Designing a minibinder against a RelE/ParE family toxin

A phenylalanine on one of the target's helices lies at the heart of this binding site, with leucines, isoleucines and a few acidic residues nearby. The target is a type II toxin-antitoxin system RelE/ParE family toxin from Photobacterium damselae, and the binder is a 72-residue minibinder. All the structures and binding outcomes here are predicted by computation, and none is measured.

Target sequence: MKIKIISLNEHIDPLAVFFQSIPTEFLSLIRGKFTRYQEYGDIIPCKSLKTLNPKIWKYKGLIYKLRIDCGQQSARILFARSDHNLIILHGFLKTSRKTPVRDAHLAIENLSNLDCAIDWI

Starting binder: MSELGRRIDEAVQAYKRDPSTLTNGQIRAILDMAGDAWQRIRANEATQEDREVYALGRELLLYMILGPEAFQ

Computed backbone of the complex, before any changes:
Amino acid sequence: MKIKIISLNEHIDPLAVFFQSIPTEFLSLIRGKFTRYQEYGDIIPCKSLKTLNPKIWKYKGLIYKLRIDCGQQSARILFARSDHNLIILHGFLKTSRKTPVRDAHLAIENLSNLDCAIDWI
Amino acid sequence: MSELGRRIDEAVQAYKRDPSTLTNGQIRAILDMAGDAWQRIRANEATQEDREVYALGRELLLYMILGPEAFQ
């Protein structure tokens, strides 16, 4: 399984939150989660992996939500699957129990734009 | 490419060959510069140097999160 990141426009970078607000050791934890998912795919039960319910959020498709914890900090990475690829749509830092409306809508908007080129940068 | 871009590119490529070539502080600095550059890109105020810095910092971030497989 290959990981791809949606091609950016001038206003959207799905990983931009990770530039300045996250300790470098948190990045290695994110790598560990992705490495396991790449190696084992859907066959490993993972409490850190949930979905953004399409019926509740009123969108077509399926968006997965991966939880990554580092001490008191927590992040979420929203992604879709297409043709054995894992496409990262959006990342954010979690400050409440519920997915923030803004972050969910950004991921849904990015999913709807997948019909163009999705490039590995 | 700007002189700053060339220096960051050398650091990123060295890190990809051997992660011990950069300290956590150096990594933090590159990612911070990329985040600042991204803010100027979002504000439609970016220079060409900002676009270079952002692209290289993003490359470092992706390598750290996804590993060498991201670039094959």

The binder meets the target mainly through its second and third helices. At the start, its Leu31, Ala34, Tyr54, Arg58 and Leu61 surround that phenylalanine, target Phe19. Each mutant is made from, and compared with, the template, meaning the best design so far. Every change is in the binder.

Does the Leu31 to Phe mutant gain or lose affinity relative to the starting template? It is predicted to gain affinity. On helix 2, the leucine rests against target Phe19, whereas the phenylalanine also reaches target Leu27, so the broader ring probably covers this hydrophobic patch better. Elsewhere, binder Ile41 gains a backbone hydrogen bond to target His11, binder Arg28 loses its hydrogen bonds to the backbone of target Phe19 and Ile22, and binder Tyr54 stops packing against target Asp13. This mutant becomes the template.

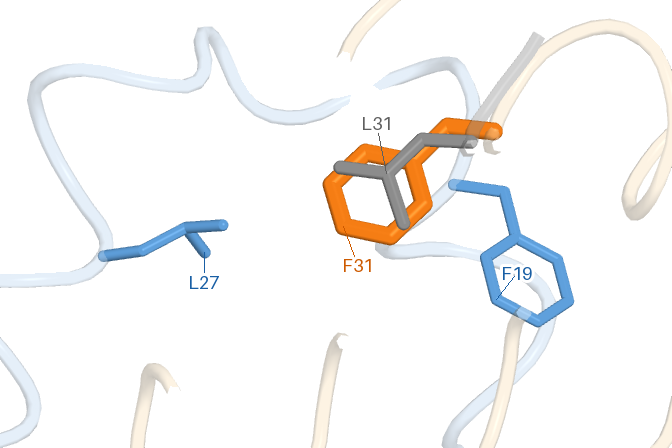
Leu31 to Phe beside target Phe19 and Leu27, with the old side chain in gray, the new one in orange and target residues in blue. Each close-up shows one of several predicted models, with close polar atoms joined by dashes; only those that persist from model to model count as bonds in the text.

How does Arg42 to Lys with Tyr54 to Arg compare with the template? It is predicted to underperform badly. Arg42, on helix 2, only grazes target His11, but Tyr54, on helix 3, hydrogen-bonds to target Asp13 and lies against Phe19. The mutant cannot be placed reliably on the target. Losing the tyrosine's ring and hydroxyl is a plausible cause, though the two changes are not tested separately. Neither is kept.

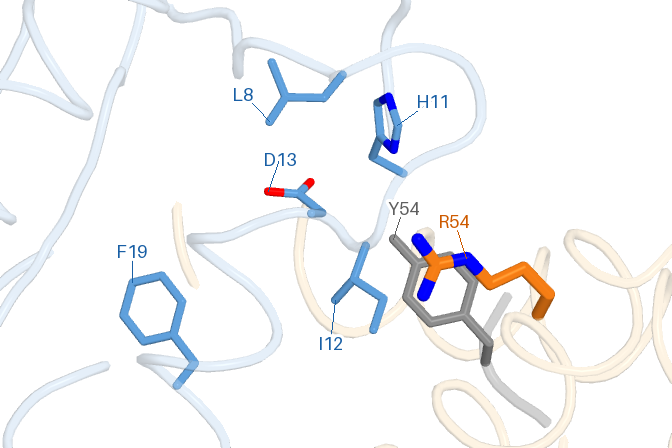
Tyr54 to Arg, with target Leu8, His11, Ile12, Asp13 and Phe19.

What happens to binding in the Arg58 to Leu mutant? Predicted binding falls sharply. In the template, this helix 3 arginine forms a salt bridge with target Asp13 and leans on Leu15. The mutant has no dependable bound structure, but leucine cannot pair with a carboxylate, which suggests that the charge matters. Arg58 stays.

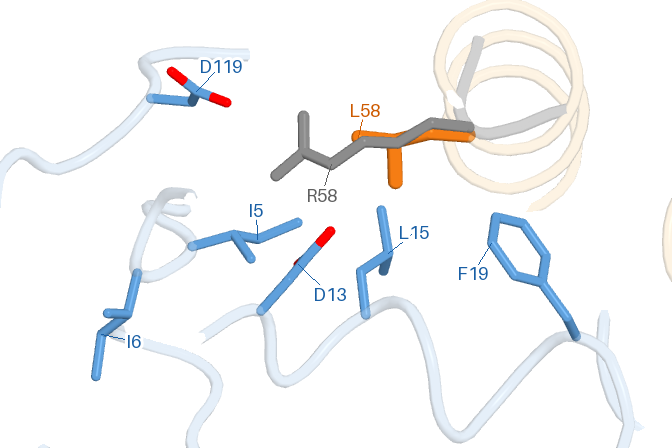
Arg58 to Leu, laid onto the template's pose near target Asp13, Leu15 and Phe19.

Does Arg58 to Tyr with Met64 to Gln leave binding intact? No, it severely impairs modelled binding, and no trustworthy complex emerges. The pair removes the arginine's salt bridge to target Asp13 and, further along helix 3, puts a polar amide where methionine meets target Leu27. Either could do harm, and both are discarded.

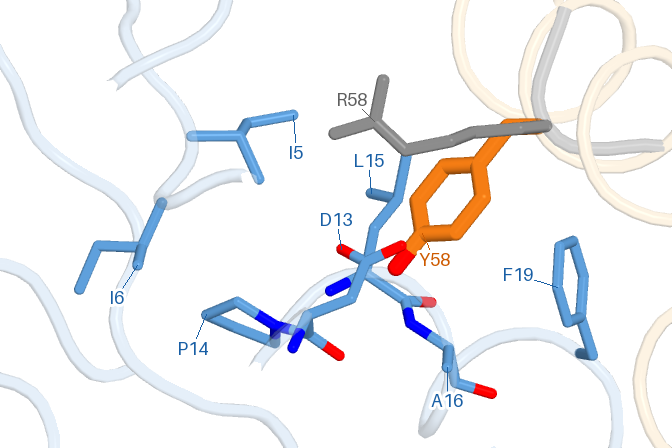
Arg58 to Tyr, laid onto the template's pose near target Asp13, Pro14, Leu15 and Phe19.

Could Asn24 to Arg with Gly57 to Ala cost the binder some of its grip? No, the predicted grip tightens greatly. On helix 2, Asn24 skims target Thr24, and the arginine similarly skims target Glu25, whose negative charge may attract it. On helix 3, Gly57 hardly reaches target Phe19, while alanine settles against the ring. The added methyl may fill a small gap, and alanine generally steadies a helix better than glycine. The credit belongs to the pair, and both join Phe31 in the template.

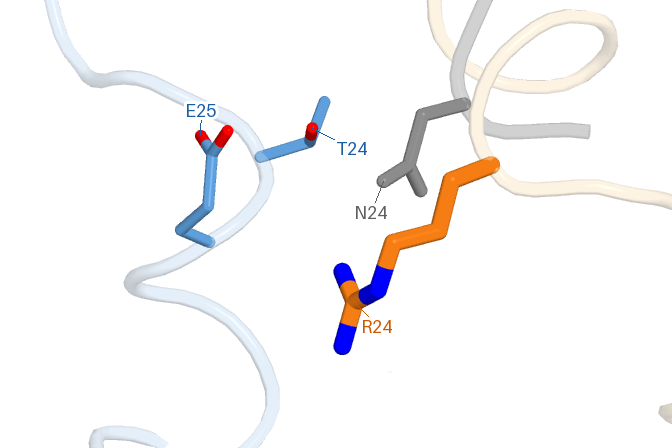
Asn24 to Arg, with target Thr24 and Glu25.

What does Trp38 to Tyr do to affinity? It leaves the predicted affinity about the same. The helix 2 tryptophan spreads across target Leu8, His11, Ile12, Asp13 and Ala16. Tyrosine lies against target Asp13, Ala16 and Gln20 and hydrogen-bonds to the backbone of His11 and Asp13, while binder Leu62 picks up target Ile5. The new contacts seem to offset the lost hydrophobic coverage. The template retains Trp38.

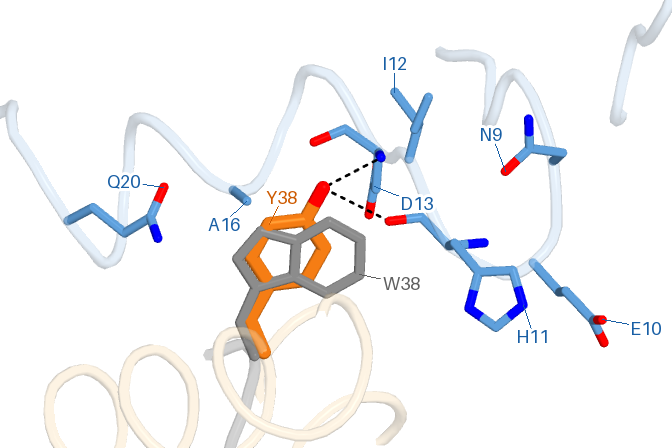
Trp38 to Tyr, with target His11, Ile12, Asp13, Ala16 and Gln20.

Is affinity gained or lost with Ile27 to His and Arg58 to Trp? A large loss is predicted, and the binder's placement becomes uncertain. Ile27, on helix 2, only brushes target Thr24, whereas Arg58 engages target Asp13 and Leu15. Tryptophan, like leucine and tyrosine, cannot supply the salt bridge, although the histidine may share the blame. The template is unchanged.

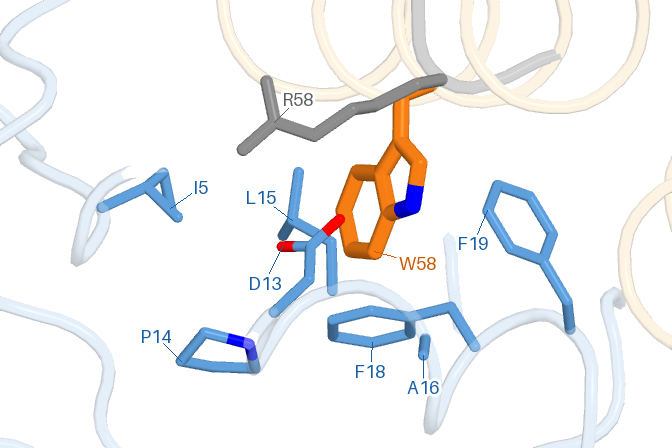
Arg58 to Trp, laid onto the template's pose near target Asp13, Leu15, Phe18 and Phe19.

How does the reversal Phe31 to Leu fare against the template? It is expected to perform far worse. Phe31 now touches target Phe19, Thr24 and Leu27, and leucine keeps only Phe19. Binder Arg28 gains a hydrogen bond to the backbone of target Phe19, and binder Arg58 and Leu62 gain packing with target Phe19 and Ile5 respectively, but these apparently do not compensate. This single change supports the value of the ring's reach, and Phe31 stays.

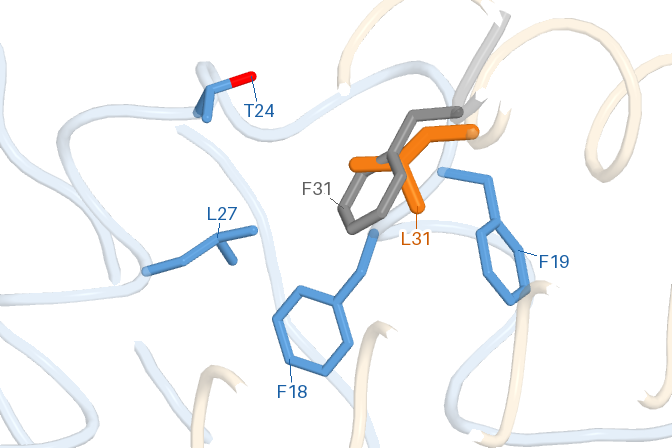
Phe31 to Leu, with target Phe18, Phe19, Thr24 and Leu27.

What happens to binding when Arg24 to Asn accompanies Phe31 to Leu? It is predicted to drop steeply. Position 24 trades a faint contact with target Glu25 for one with Thr24, and Leu31 again reaches only target Phe19. Binder Arg58 gains contact with that ring, while binder Ala57 loses it. Since the leucine alone is already very costly, this says little about Arg24. Neither reversal is adopted.

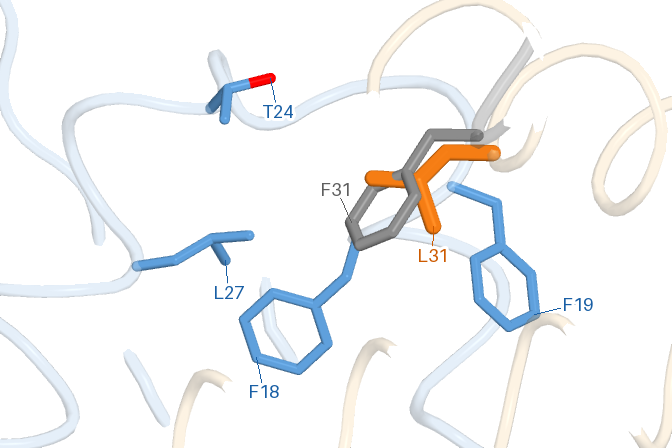
Phe31 to Leu in the double mutant, with target Phe18, Phe19, Thr24 and Leu27.

Does Leu61 to Phe leave binding intact? No, computed binding is much weaker. Both side chains reach from helix 3 to target Leu15, Phe18, Phe19 and Leu27, so their contacts alone do not explain the result. Elsewhere, binder Leu62 gains target Ile5 and binder Ala57 loses target Phe19, hinting that the rigid ring disturbs a close fit. Leu61 is retained.

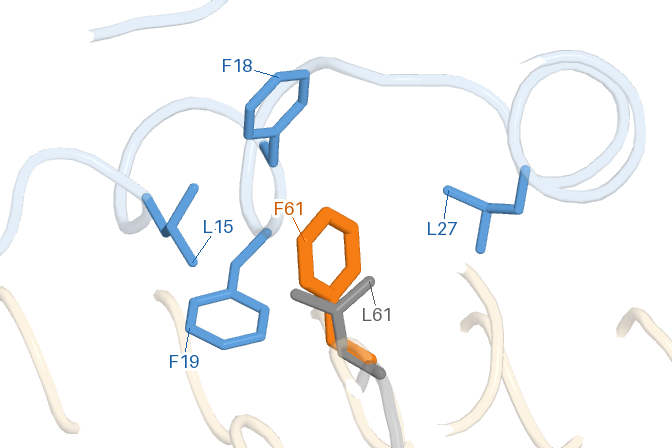
Leu61 to Phe, with target Leu15, Phe18, Phe19 and Leu27.

Could Gln39 to Asp with Leu62 to Tyr cost the binder some grip? Yes, the predicted grip loosens greatly, leaving no credible bound arrangement. Gln39, on helix 2, has only a glancing contact with target Gln20, while Leu62, on helix 3, nestles against target Leu15 and Ile121. Tyrosine may be too large or polar there, and aspartate tends to destabilize helices. Both changes are dropped.

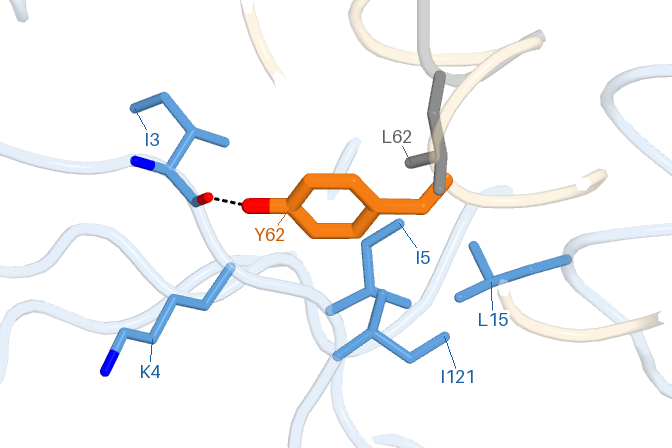
Leu62 to Tyr, with target Ile3, Ile5, Leu15 and Ile121.

What does Arg42 to Tyr with Gly67 to Asp do to affinity? It greatly reduces the predicted affinity. Tyr42 packs against target Glu10 and His11, which the arginine scarcely reaches. In the loop after helix 3, Gly67 grazes target Arg31, and aspartate grazes both Arg31 and Gln38. Binder Leu66 also gains a backbone hydrogen bond to target Arg31. These added contacts do not explain the loss, though a more negative binder may suit this partly acidic site poorly. The template stands.

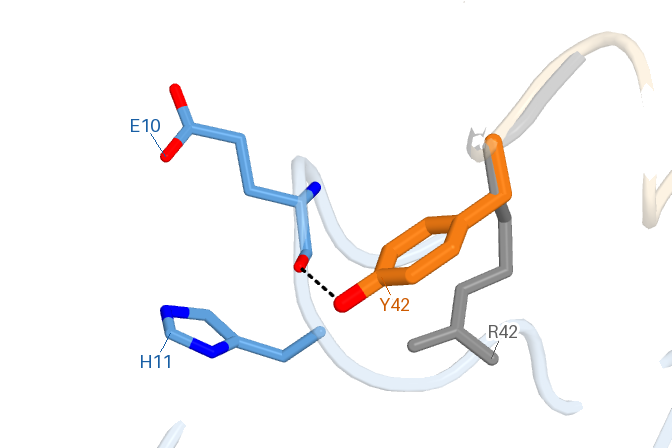
Arg42 to Tyr beside target Glu10 and His11, with the template laid onto the mutant's pose.

Does the mutant with Phe31 to Ala and Leu66 to Phe gain or lose affinity? It is predicted to lose a great deal, and its position on the target is unresolved. Alanine is probably too short to span target Phe19, Thr24 and Leu27, given that even leucine falls short. Leu66, at the end of helix 3, touches target Ile3, but the effect of a ring there cannot be separated out. Neither change goes forward.

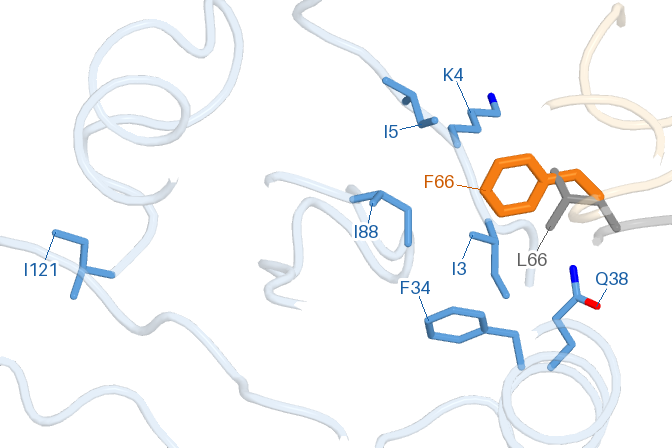
Leu66 to Phe, with target Ile3, Ile5, Phe34 and Ile121.

How does Arg58 to Pro compare with the template? It is predicted to fall far short, with no reliable complex to inspect. Proline cannot replace the salt bridge to target Asp13, a shortcoming it shares with the other replacements here. It may also lose the contact with target Leu15 and kink helix 3. The arginine remains.

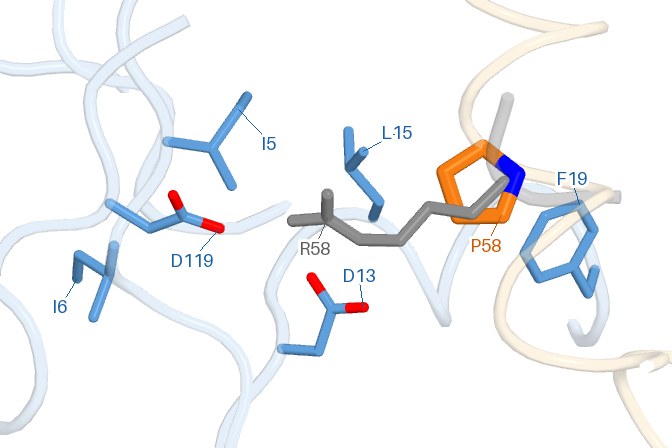
Arg58 to Pro, laid onto the template's pose near target Asp13, Leu15 and Phe19.

What happens to binding with Leu61 to Lys and Ala70 to Met? Expected binding goes far down, and the mutant finds no convincing place on the target. Lysine would bring a charge into the hydrophobic cluster of target Leu15, Phe18, Phe19 and Leu27. That seems the likelier cause, since Ala70, in the terminal loop, hardly meets target Ile121, but the pair leaves this unproven. Both are set aside.

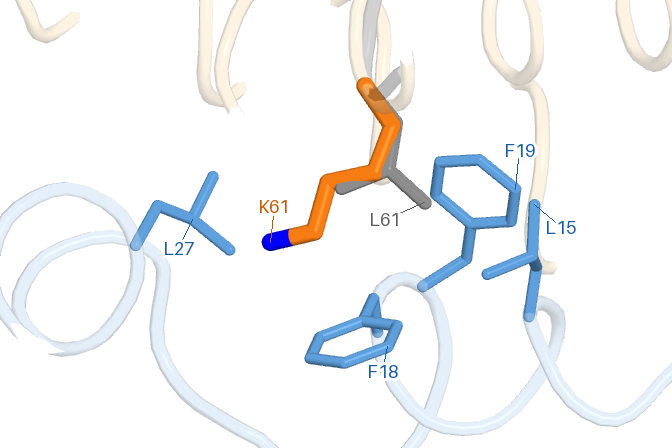
Leu61 to Lys, laid onto the template's pose near target Leu15, Phe18, Phe19 and Leu27.

Does Arg28 to Gln with Ala34 to Leu leave binding intact? No, predicted binding suffers heavily. Arg28 hydrogen-bonds to target Thr24 and forms a salt bridge with Glu25, whereas glutamine merely brushes target Gln20 and Thr24. Also on helix 2, Ala34 sits against target Phe19, yet the larger leucine makes no stable contact. Binder Phe31 and Tyr54 lose target Phe19 as binder Ile65 gains it, and binder Trp38 exchanges target Ile12 for Val17 and a hydrogen bond to the Glu10 backbone. Crowding, the lost charge or both may shift the interface. Neither change is kept.

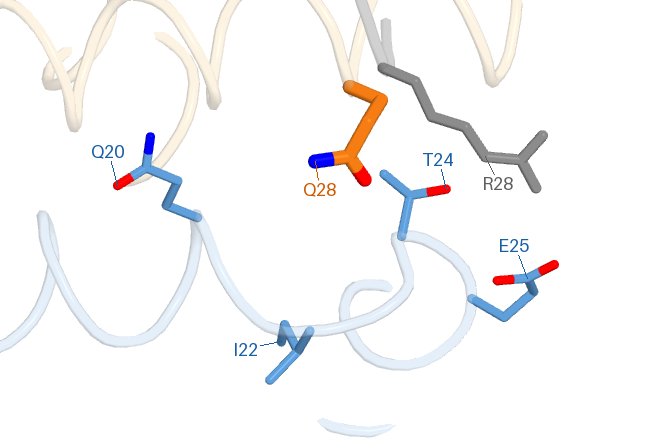
Arg28 to Gln, with target Gln20, Ile22, Thr24 and Glu25.

The best design overall carries Asn24 to Arg, Leu31 to Phe and Gly57 to Ala. It is predicted to bind far better than the starting binder, and its interface is modelled with confidence.

Final binder: MSELGRRIDEAVQAYKRDPSTLTRGQIRAIFDMAGDAWQRIRANEATQEDREVYALARELLLYMILGPEAFQ

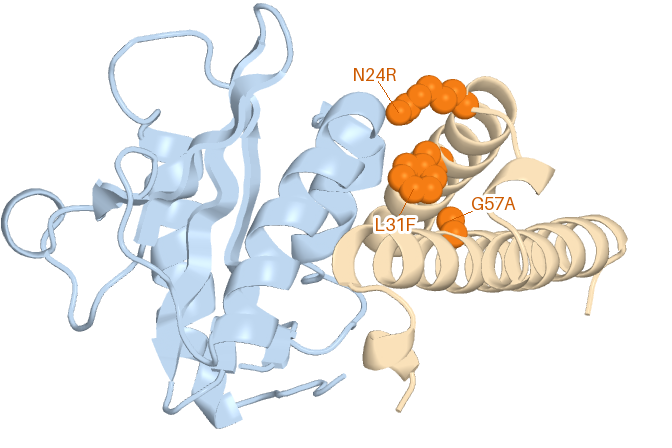
The whole final complex, with the target in pale blue, the binder in pale orange and the side chains that differ from the start as orange spheres.

The predictions favor a binder that fits closely around target Phe19 and its hydrophobic neighbors. On the binder, that means an aromatic ring at position 31, leucine at 61 and, on evidence from paired changes only, small alanines at 34 and 57 and arginine at 24. Binder Leu62, Met64, Ile65 and Leu66 extend the nonpolar surface. The clearest polar preference is for binder Arg58 opposite target Asp13, with support from binder Tyr54 at the same aspartate and binder Arg28 at target Thr24 and Glu25. Binder position 38 accepts either tryptophan or tyrosine.

The predictions argue against replacing binder Arg58, shrinking Phe31 or putting phenylalanine at 61. More tentatively, they disfavor a charge at 61, extra bulk at 34 or 62, the loss of Tyr54 or Arg28, and aspartates at the rim of the interface.